Nanobody design against Toxin

The target is Toxin, possibly a single domain of it: MKKKIVWDEAKNQLLKEQRGICFEEILQVIEEGGILNIYKHPNTEKYPNQKMVEVLFNKYVWVIPFVENEDEIFFKTAFPSRKAMKKIKE

The starting nanobody, numbered sequentially along its chain: QLQLVESGGGLVQAGGSMRLSCAASGSIINILMGWHRQAPGKQRELVAAISRGGTVYDDSVKGRFTISRDNTKNTVYLQMNSLKVEDTAVYYCARQKGSFTIEMYWGQGTQVTVSS

Here is the predicted structure of the unmutated complex.
């Protein structure tokens, strides 16, 4: 019962260039069971259908805003987050 | 059927140390593994998590607790140092179920009691 995960490829290329991450890598982390948290966007009035997924990748917590319908999950972007959970060195 | 078995809990004096172990019946390679705890009258809370992408700790345990794993033994550890009475709780091992979810497989829990 897994929904199809999709994204805008132009945005994906921008993420590679500017932030050193791509949605394919995020998808791989998710497939490996690397989700820390999923939650609704804090501004539910402006973004009532937007959710956030948090993953550990390359020693940082990354936040991926997404929207979903019955068939698809659409990744919007990805950014590192100080507020989600802090990275801790061993 | 996946099984998670915690061990290593017990009674310890404040300031002391204890190591918890969690043996999984299947591979834990790349899977997010975690330790959660539940104190009496409180909600279960994340203590530490480890995955291929690194580690994360709750602020209350930073610098005192270390999560680690041995993929060849399918075992996750929680090293707890400088223990405080506030660390008293049942500690649960957790393994993510995979895919797009936060659902976890849970162990039965191990009691950690820190006396003053």

Nothing here is measured: all structures and effects on binding are computed predictions.

Step 1 swaps V56R in CDR2 and Q96Y in CDR3, and predicted affinity falls sharply. In the parent sequence, binder V56 grazes target L36, L56 and I88, while Q96 hydrogen-bonds to the target backbone at G34 and I35. The variant cannot be placed reliably. A charge beside hydrophobic residues and the loss of the glutamine amide are both plausible costs.

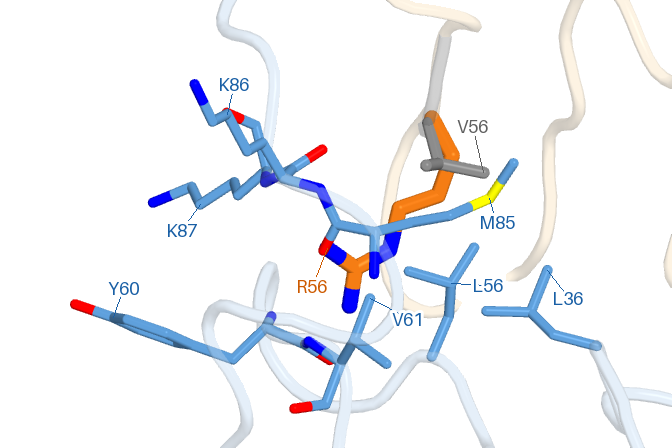
V56R overlaid on the parent pose near target L36, L56 and K87, with the old side chain gray, the new one orange and target residues blue. Only one of the repeated predictions is pictured each time, with dashes for its possible hydrogen bonds; only those that persist from model to model count as bonds in the text.

Step 2 pairs I31K in CDR1 with Q96F. The predicted effect is negative. Binder I31 only brushes target E32 and G33, so it has little contact to lose, whereas phenylalanine cannot make the side-chain hydrogen bonds of Q96. With no dependable pose, blaming either swap is a guess.

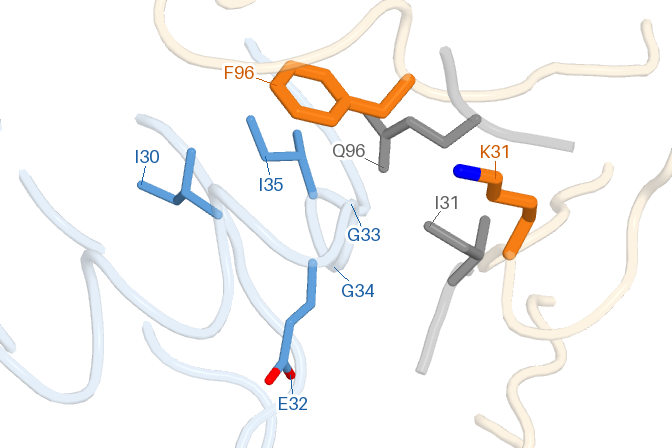
Q96F and I31K beside target I30 and E32 through I35.

Step 3, V56A with F100I, underperforms badly in silico. Binder F100, in CDR3, sits in a hydrophobic patch formed by target I5, I30, I35, I38, V53, F66, I73 and F75. Both swaps shrink a nonpolar side chain and may weaken packing, though the new binding mode is uncertain.

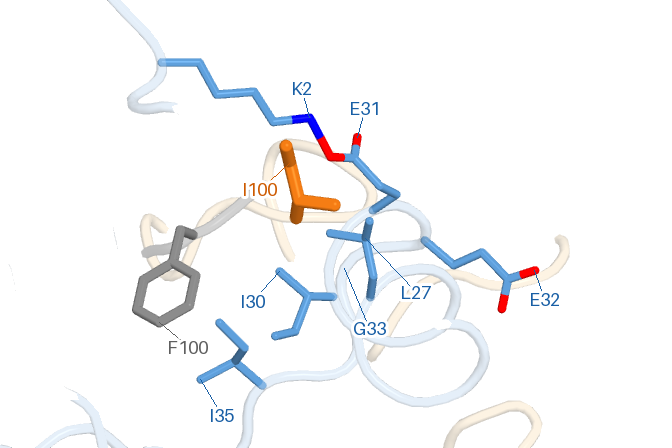
F100I overlaid on the parent pose, with target L27, I30 and I35.

Step 4 makes two CDR3 swaps, Q96I and S99R, and predicted affinity falls. Binder S99 shares a backbone hydrogen bond with target I30, and arginine adds bulk and charge there. Isoleucine removes the amide that reaches target G34 and I35. No trustworthy pose emerges to show which matters.

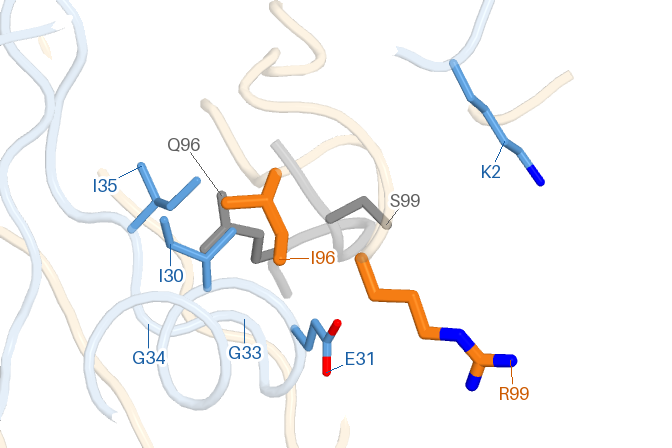
Q96I and S99R with target I30, E31, G34 and I35.

Step 5 introduces G53V in CDR2 and S99A in CDR3. Predicted affinity rises. The pose shifts, and binder position 53 trades a backbone hydrogen bond with target K59 for packing against G34 and L36, a surface that should suit a small hydrophobic side chain. Binder A99 loses the bond to target I30. Elsewhere, binder S51 and T55 gain hydrogen bonds to the backbone of target I35 and K89 respectively, and binder L32 leaves target G33, G34 and L36 for N37. The benefit may come from this whole rearrangement. Both swaps enter the parent sequence.

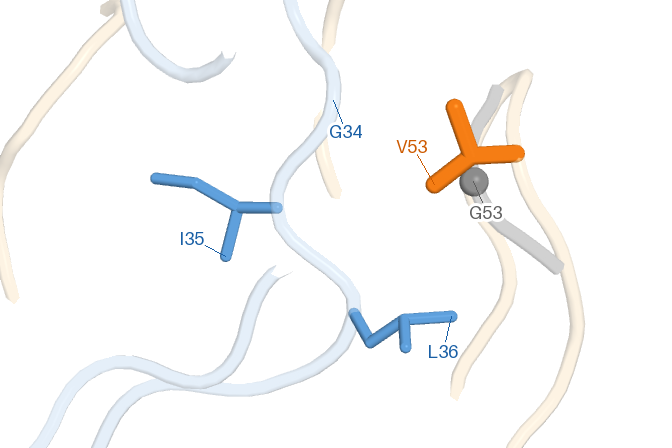
G53V against target G34, I35 and L36, with the old binder superposed on the new pose.

Step 6 tries S51T and Y57R, both in CDR2, with a strongly negative predicted effect. Binder S51 bonds to the backbone of target I35, and Y57 pairs its backbone with target K87 while resting against K89. The variant has no reliable placement. Threonine's methyl may crowd the first site, and arginine may be repelled by the lysines.

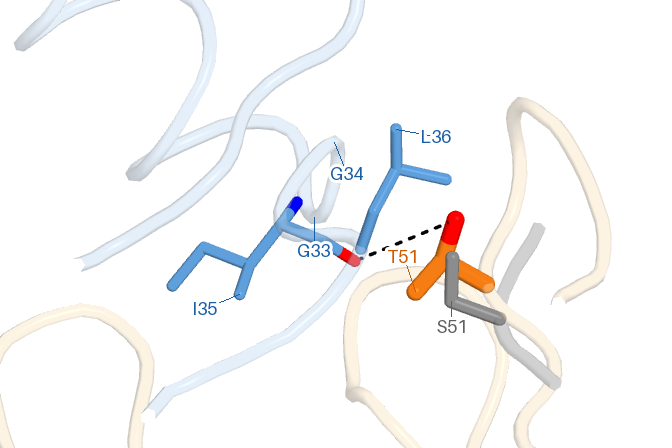
S51T next to target G33 through L36.

Step 7 combines R52N in CDR2 with I102L in CDR3 and underperforms in silico. Binder R52 hydrogen-bonds to the backbone of target E32 and lies against G33, both of which the shorter asparagine hardly reaches. Binder position 102 moves from target Y39, K40 and K51 into the hydrophobic patch, while binder F100 loses target I38 and F66. The two side chains may be competing for one surface.

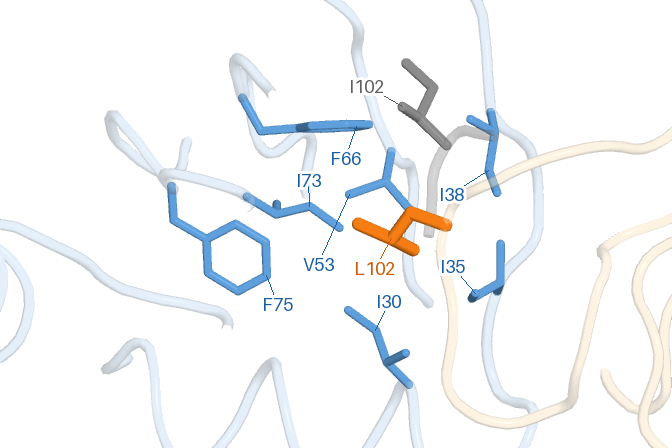
I102L among target I30, I38, V53, F66 and I73, with the old binder superposed on the new pose.

In step 8, with R52Y and Q96L, predicted affinity falls. Binder L96 gains packing on target I38, but Y52 gives up the hydrogen bond to target E32. Binder T55 also loses its backbone pairing with target K89, and F100 its contact with target I38. These losses seem to outweigh the added nonpolar contact.

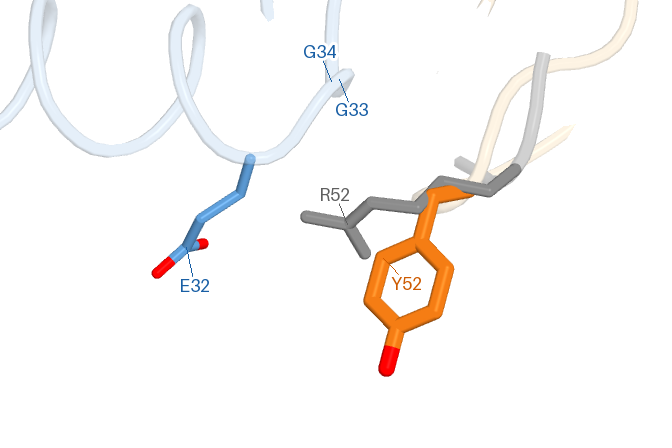
R52Y beside target E32, G33 and G34.

Step 9 swaps G54N in CDR2 and T101R in CDR3, and the predicted effect is large and negative. The original residues lightly touch target L36 and I38 respectively, and the variant's pose is unresolved. The contacts do not explain so large a drop.

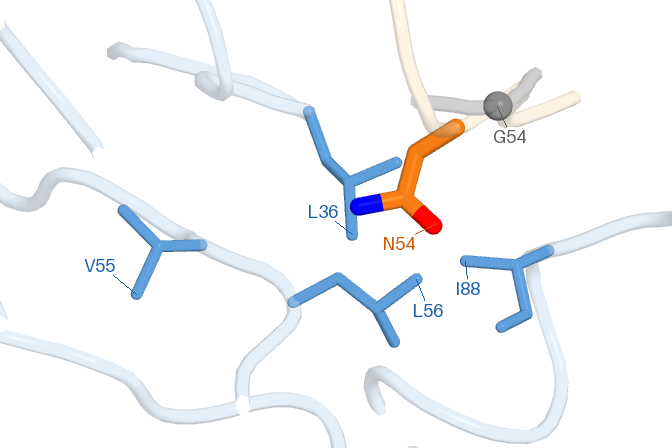
G54N overlaid on the parent pose near target L36, L56 and I88.

Step 10, L32K in CDR1 with V53L, underperforms by a wide margin in silico. Binder L32 rests on target N37, and binder V53 on target G34 and L36. No convincing complex is modelled. Lysine may be poorly suited to this mostly nonpolar stretch, or leucine may be too long for the space valine fills.

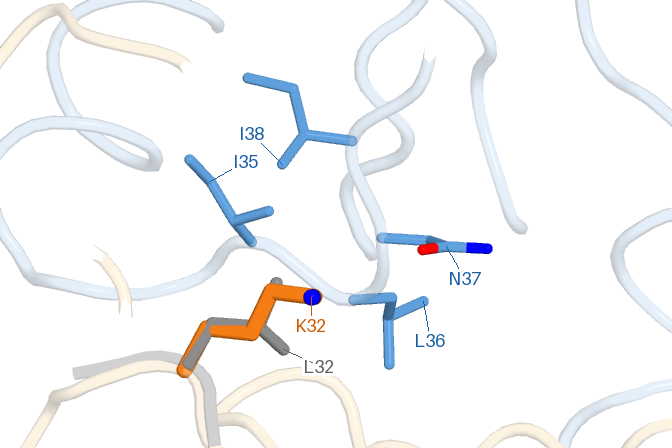
L32K overlaid on the parent pose along target I35 through I38.

Step 11 brings R52H and Y57D, and the predicted effect is negative. Binder H52 hydrogen-bonds to the backbone of target G33 instead of E32. Binder D57 keeps the tyrosine's contacts and adds a salt bridge to target K89, but binder T55 loses a bond to that lysine and F100 loses target I38. Salt bridges carry a desolvation cost, so this one may repay too little.

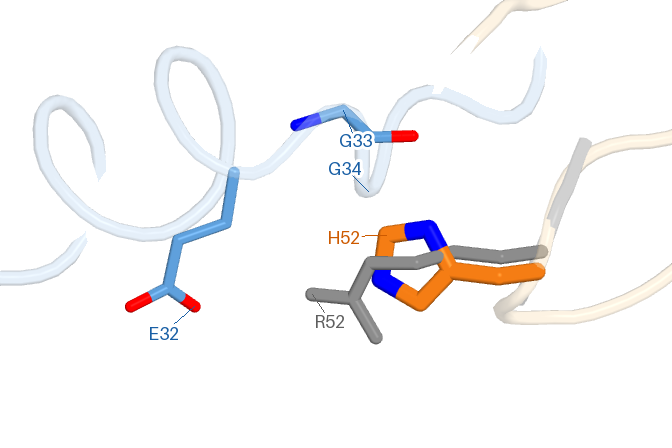
R52H with target E32, G33 and G34.

Step 12 tests R52E with V56W. Predicted affinity falls steeply. Glutamate puts a negative charge where arginine approaches the acidic target E32, and tryptophan needs far more room than the valine lying against target L36. Repulsion and crowding are both possible, but the pose is too uncertain to tell.

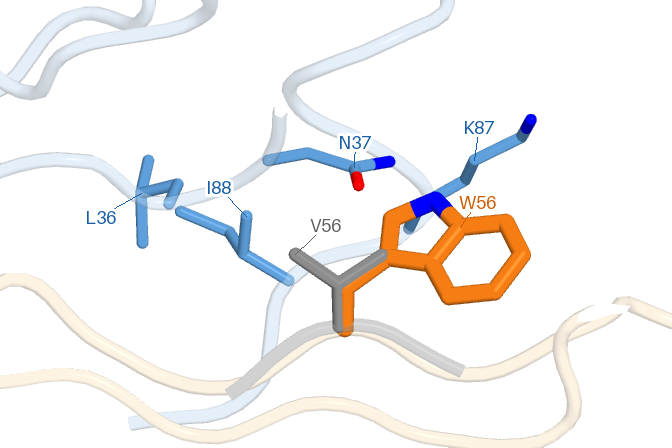
V56W overlaid on the parent pose near target L36, N37, K87 and I88.

Step 13 enlarges two CDR2 neighbours, V56L and Y57W, and underperforms in silico. The leucine keeps target L36 and adds K87, while the tryptophan preserves the tyrosine's contacts. Binder F100, however, loses target I38 and V53, suggesting that extra bulk here disturbs the seating of CDR3.

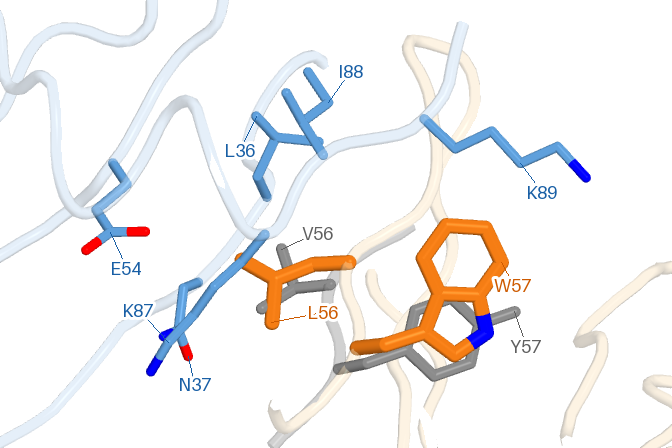
V56L and Y57W with target L36, K87 and K89.

For step 14, V56T and I102R, the predicted effect is strongly negative. Binder V56 contacts target L36, and I102 lies along target Y39, K40 and K51. A hydroxyl beside leucine and a positive charge beside lysines could each be unfavorable, although the variant gives no firm pose to inspect.

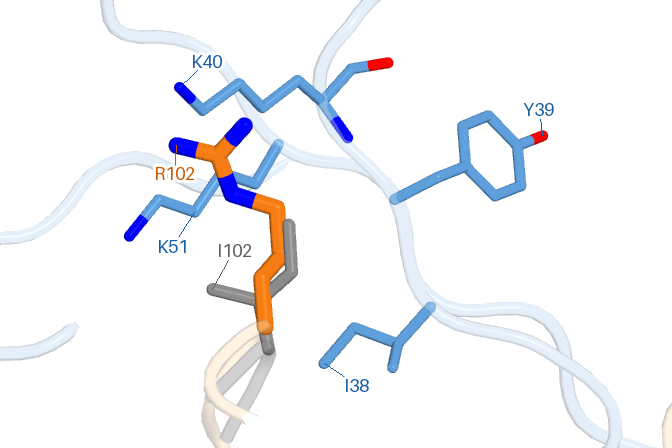
I102R overlaid on the parent pose beside target Y39, K40 and K51.

Step 15 pairs R52L with F100I, and predicted affinity falls. The pose shifts, leaving binder I100 against target K2 and E31, outside the hydrophobic patch. Binder L52 loses the bond to target E32, and binder T55, Y57 and framework K62 lose theirs to the backbone of target K89, K87 and K86. Either set of losses could account for the result.

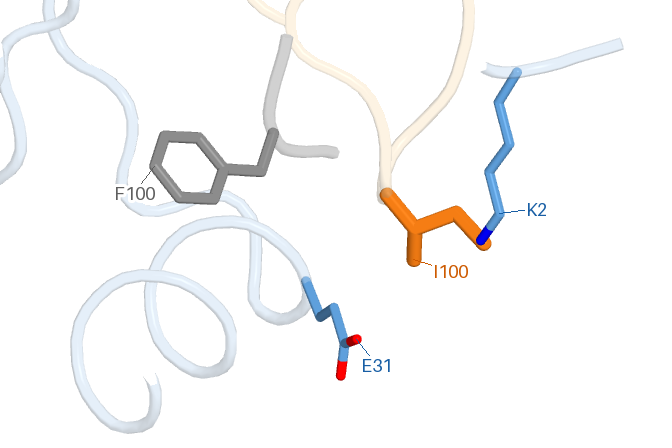
F100I by target K2 and E31, with the old binder superposed on the new pose.

Step 16, R52E with V53L, underperforms heavily in silico. The parent's contacts here are with target E32, G33, G34 and L36, and the variant cannot be positioned with confidence. Charge repulsion and crowding remain plausible, as in steps 12 and 10, but neither swap has been seen alone.

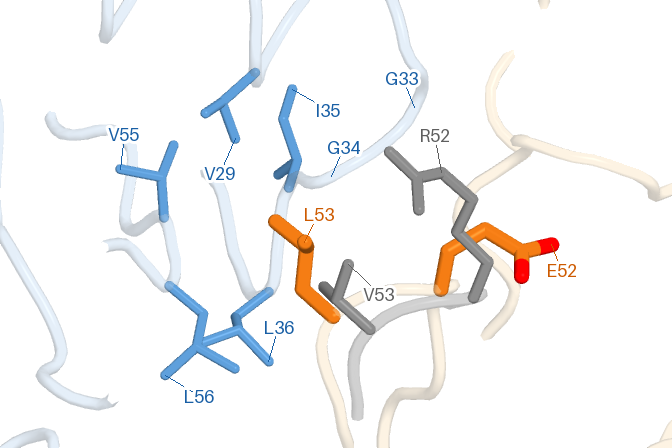
V53L and R52E overlaid on the parent pose near target G33, G34, L36 and L56.

Step 17 makes L32G and V53T, and predicted affinity is essentially unchanged. The pose is different: binder G32 gives up target N37 and just grazes G33, while binder T53 meets target E32 instead of G34 and L36. This looks like an alternative arrangement, so it says little about tolerance within the old one. The parent sequence stays.

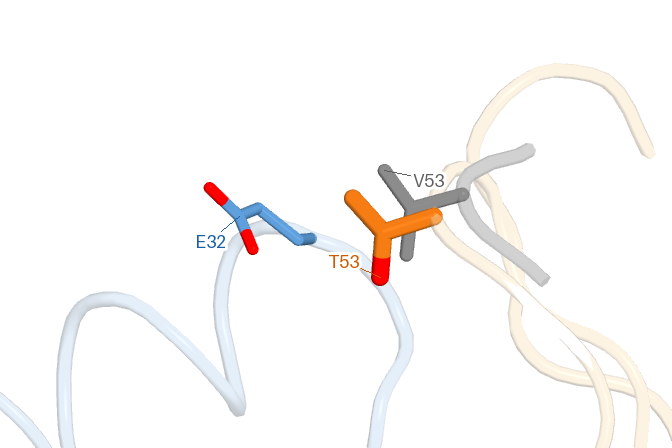
V53T beside target E32, with the old binder superposed on the new pose.

Step 18 combines A49F in CDR2 with F100L and outperforms the parent sequence in silico. Binder A49 scarcely reaches target L36, whereas the larger phenylalanine lies against N37. Binder L100 retains the hydrophobic patch apart from target I38. Binder L32 moves from target N37 to I35, and binder V53 gains target L56. The ring may fill spare room while leucine preserves the main packing. Both swaps are carried forward.

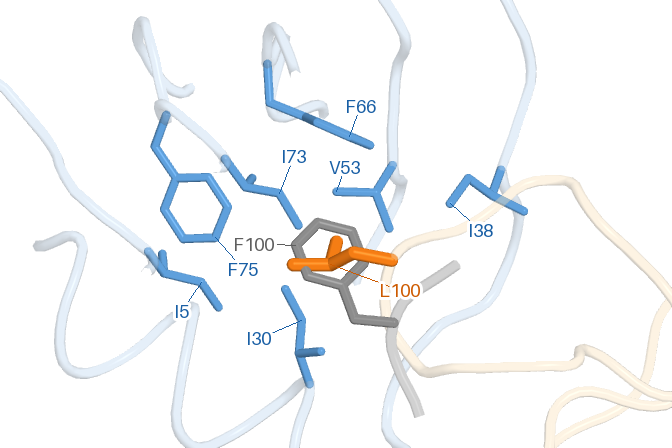
F100L among target I5, I30, V53, F66, I73 and F75.

Step 19 swaps R52G and L100D, and the predicted effect is positive. Binder G52 replaces the arginine's contacts with a backbone hydrogen bond to target G33. The pose shifts, and binder D100 leaves the hydrophobic patch for a salt bridge with target K2. Binder I102 departs from target Y39, K40 and K51 and now covers much of the patch, which probably explains why losing leucine is tolerated. Binder N30 also gains target E32 and G33. Both swaps are kept.

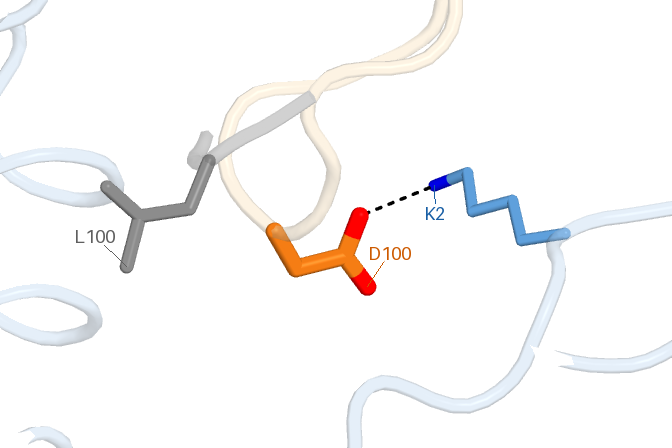
L100D next to target K2, with the old binder superposed on the new pose.

The best design carries A49F, R52G, G53V, S99A and F100D. It far outperforms the start in silico, and its interface is modelled with confidence.

Its sequence: QLQLVESGGGLVQAGGSMRLSCAASGSIINILMGWHRQAPGKQRELVAFISGVGTVYDDSVKGRFTISRDNTKNTVYLQMNSLKVEDTAVYYCARQKGADTIEMYWGQGTQVTVSS

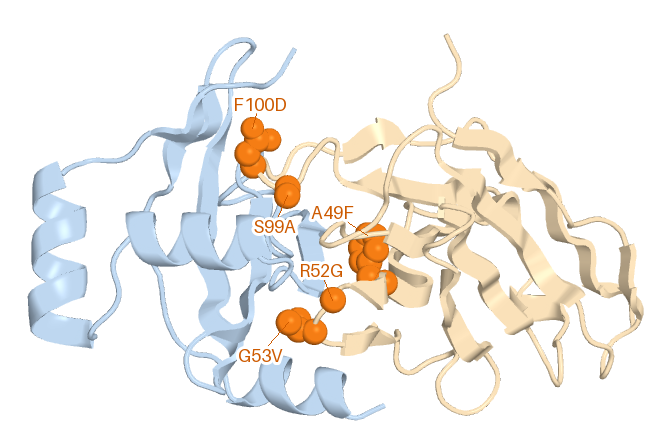
The final complex, with the target pale blue, the binder pale orange and side chains that differ from the start as orange spheres.

The predictions favor a binder that covers target I30, V53, F66, I73 and F75 with a hydrophobic CDR3 side chain. Phenylalanine or leucine at binder position 100 can serve, or I102 can take over while D100 pairs with target K2. Around this anchor, binder A99 and E103 hydrogen-bond to the target backbone at E31 and K3.

They also favor a close fit along target G33 to I38. Binder L32, F49 and V53 supply nonpolar packing, the small S51 and G52 make hydrogen bonds to the target backbone, and Q96 rests on target I35.

Designs fare worse in silico when they replace binder Q96, V56 or Y57, or introduce K32, T51, E52, L53 or R102 into the binder. At binder position 52, glycine is the only replacement tried that appears in an improved design. Because all swaps come in pairs and the pose can move, these preferences are inferred from combinations and may not hold for each swap alone.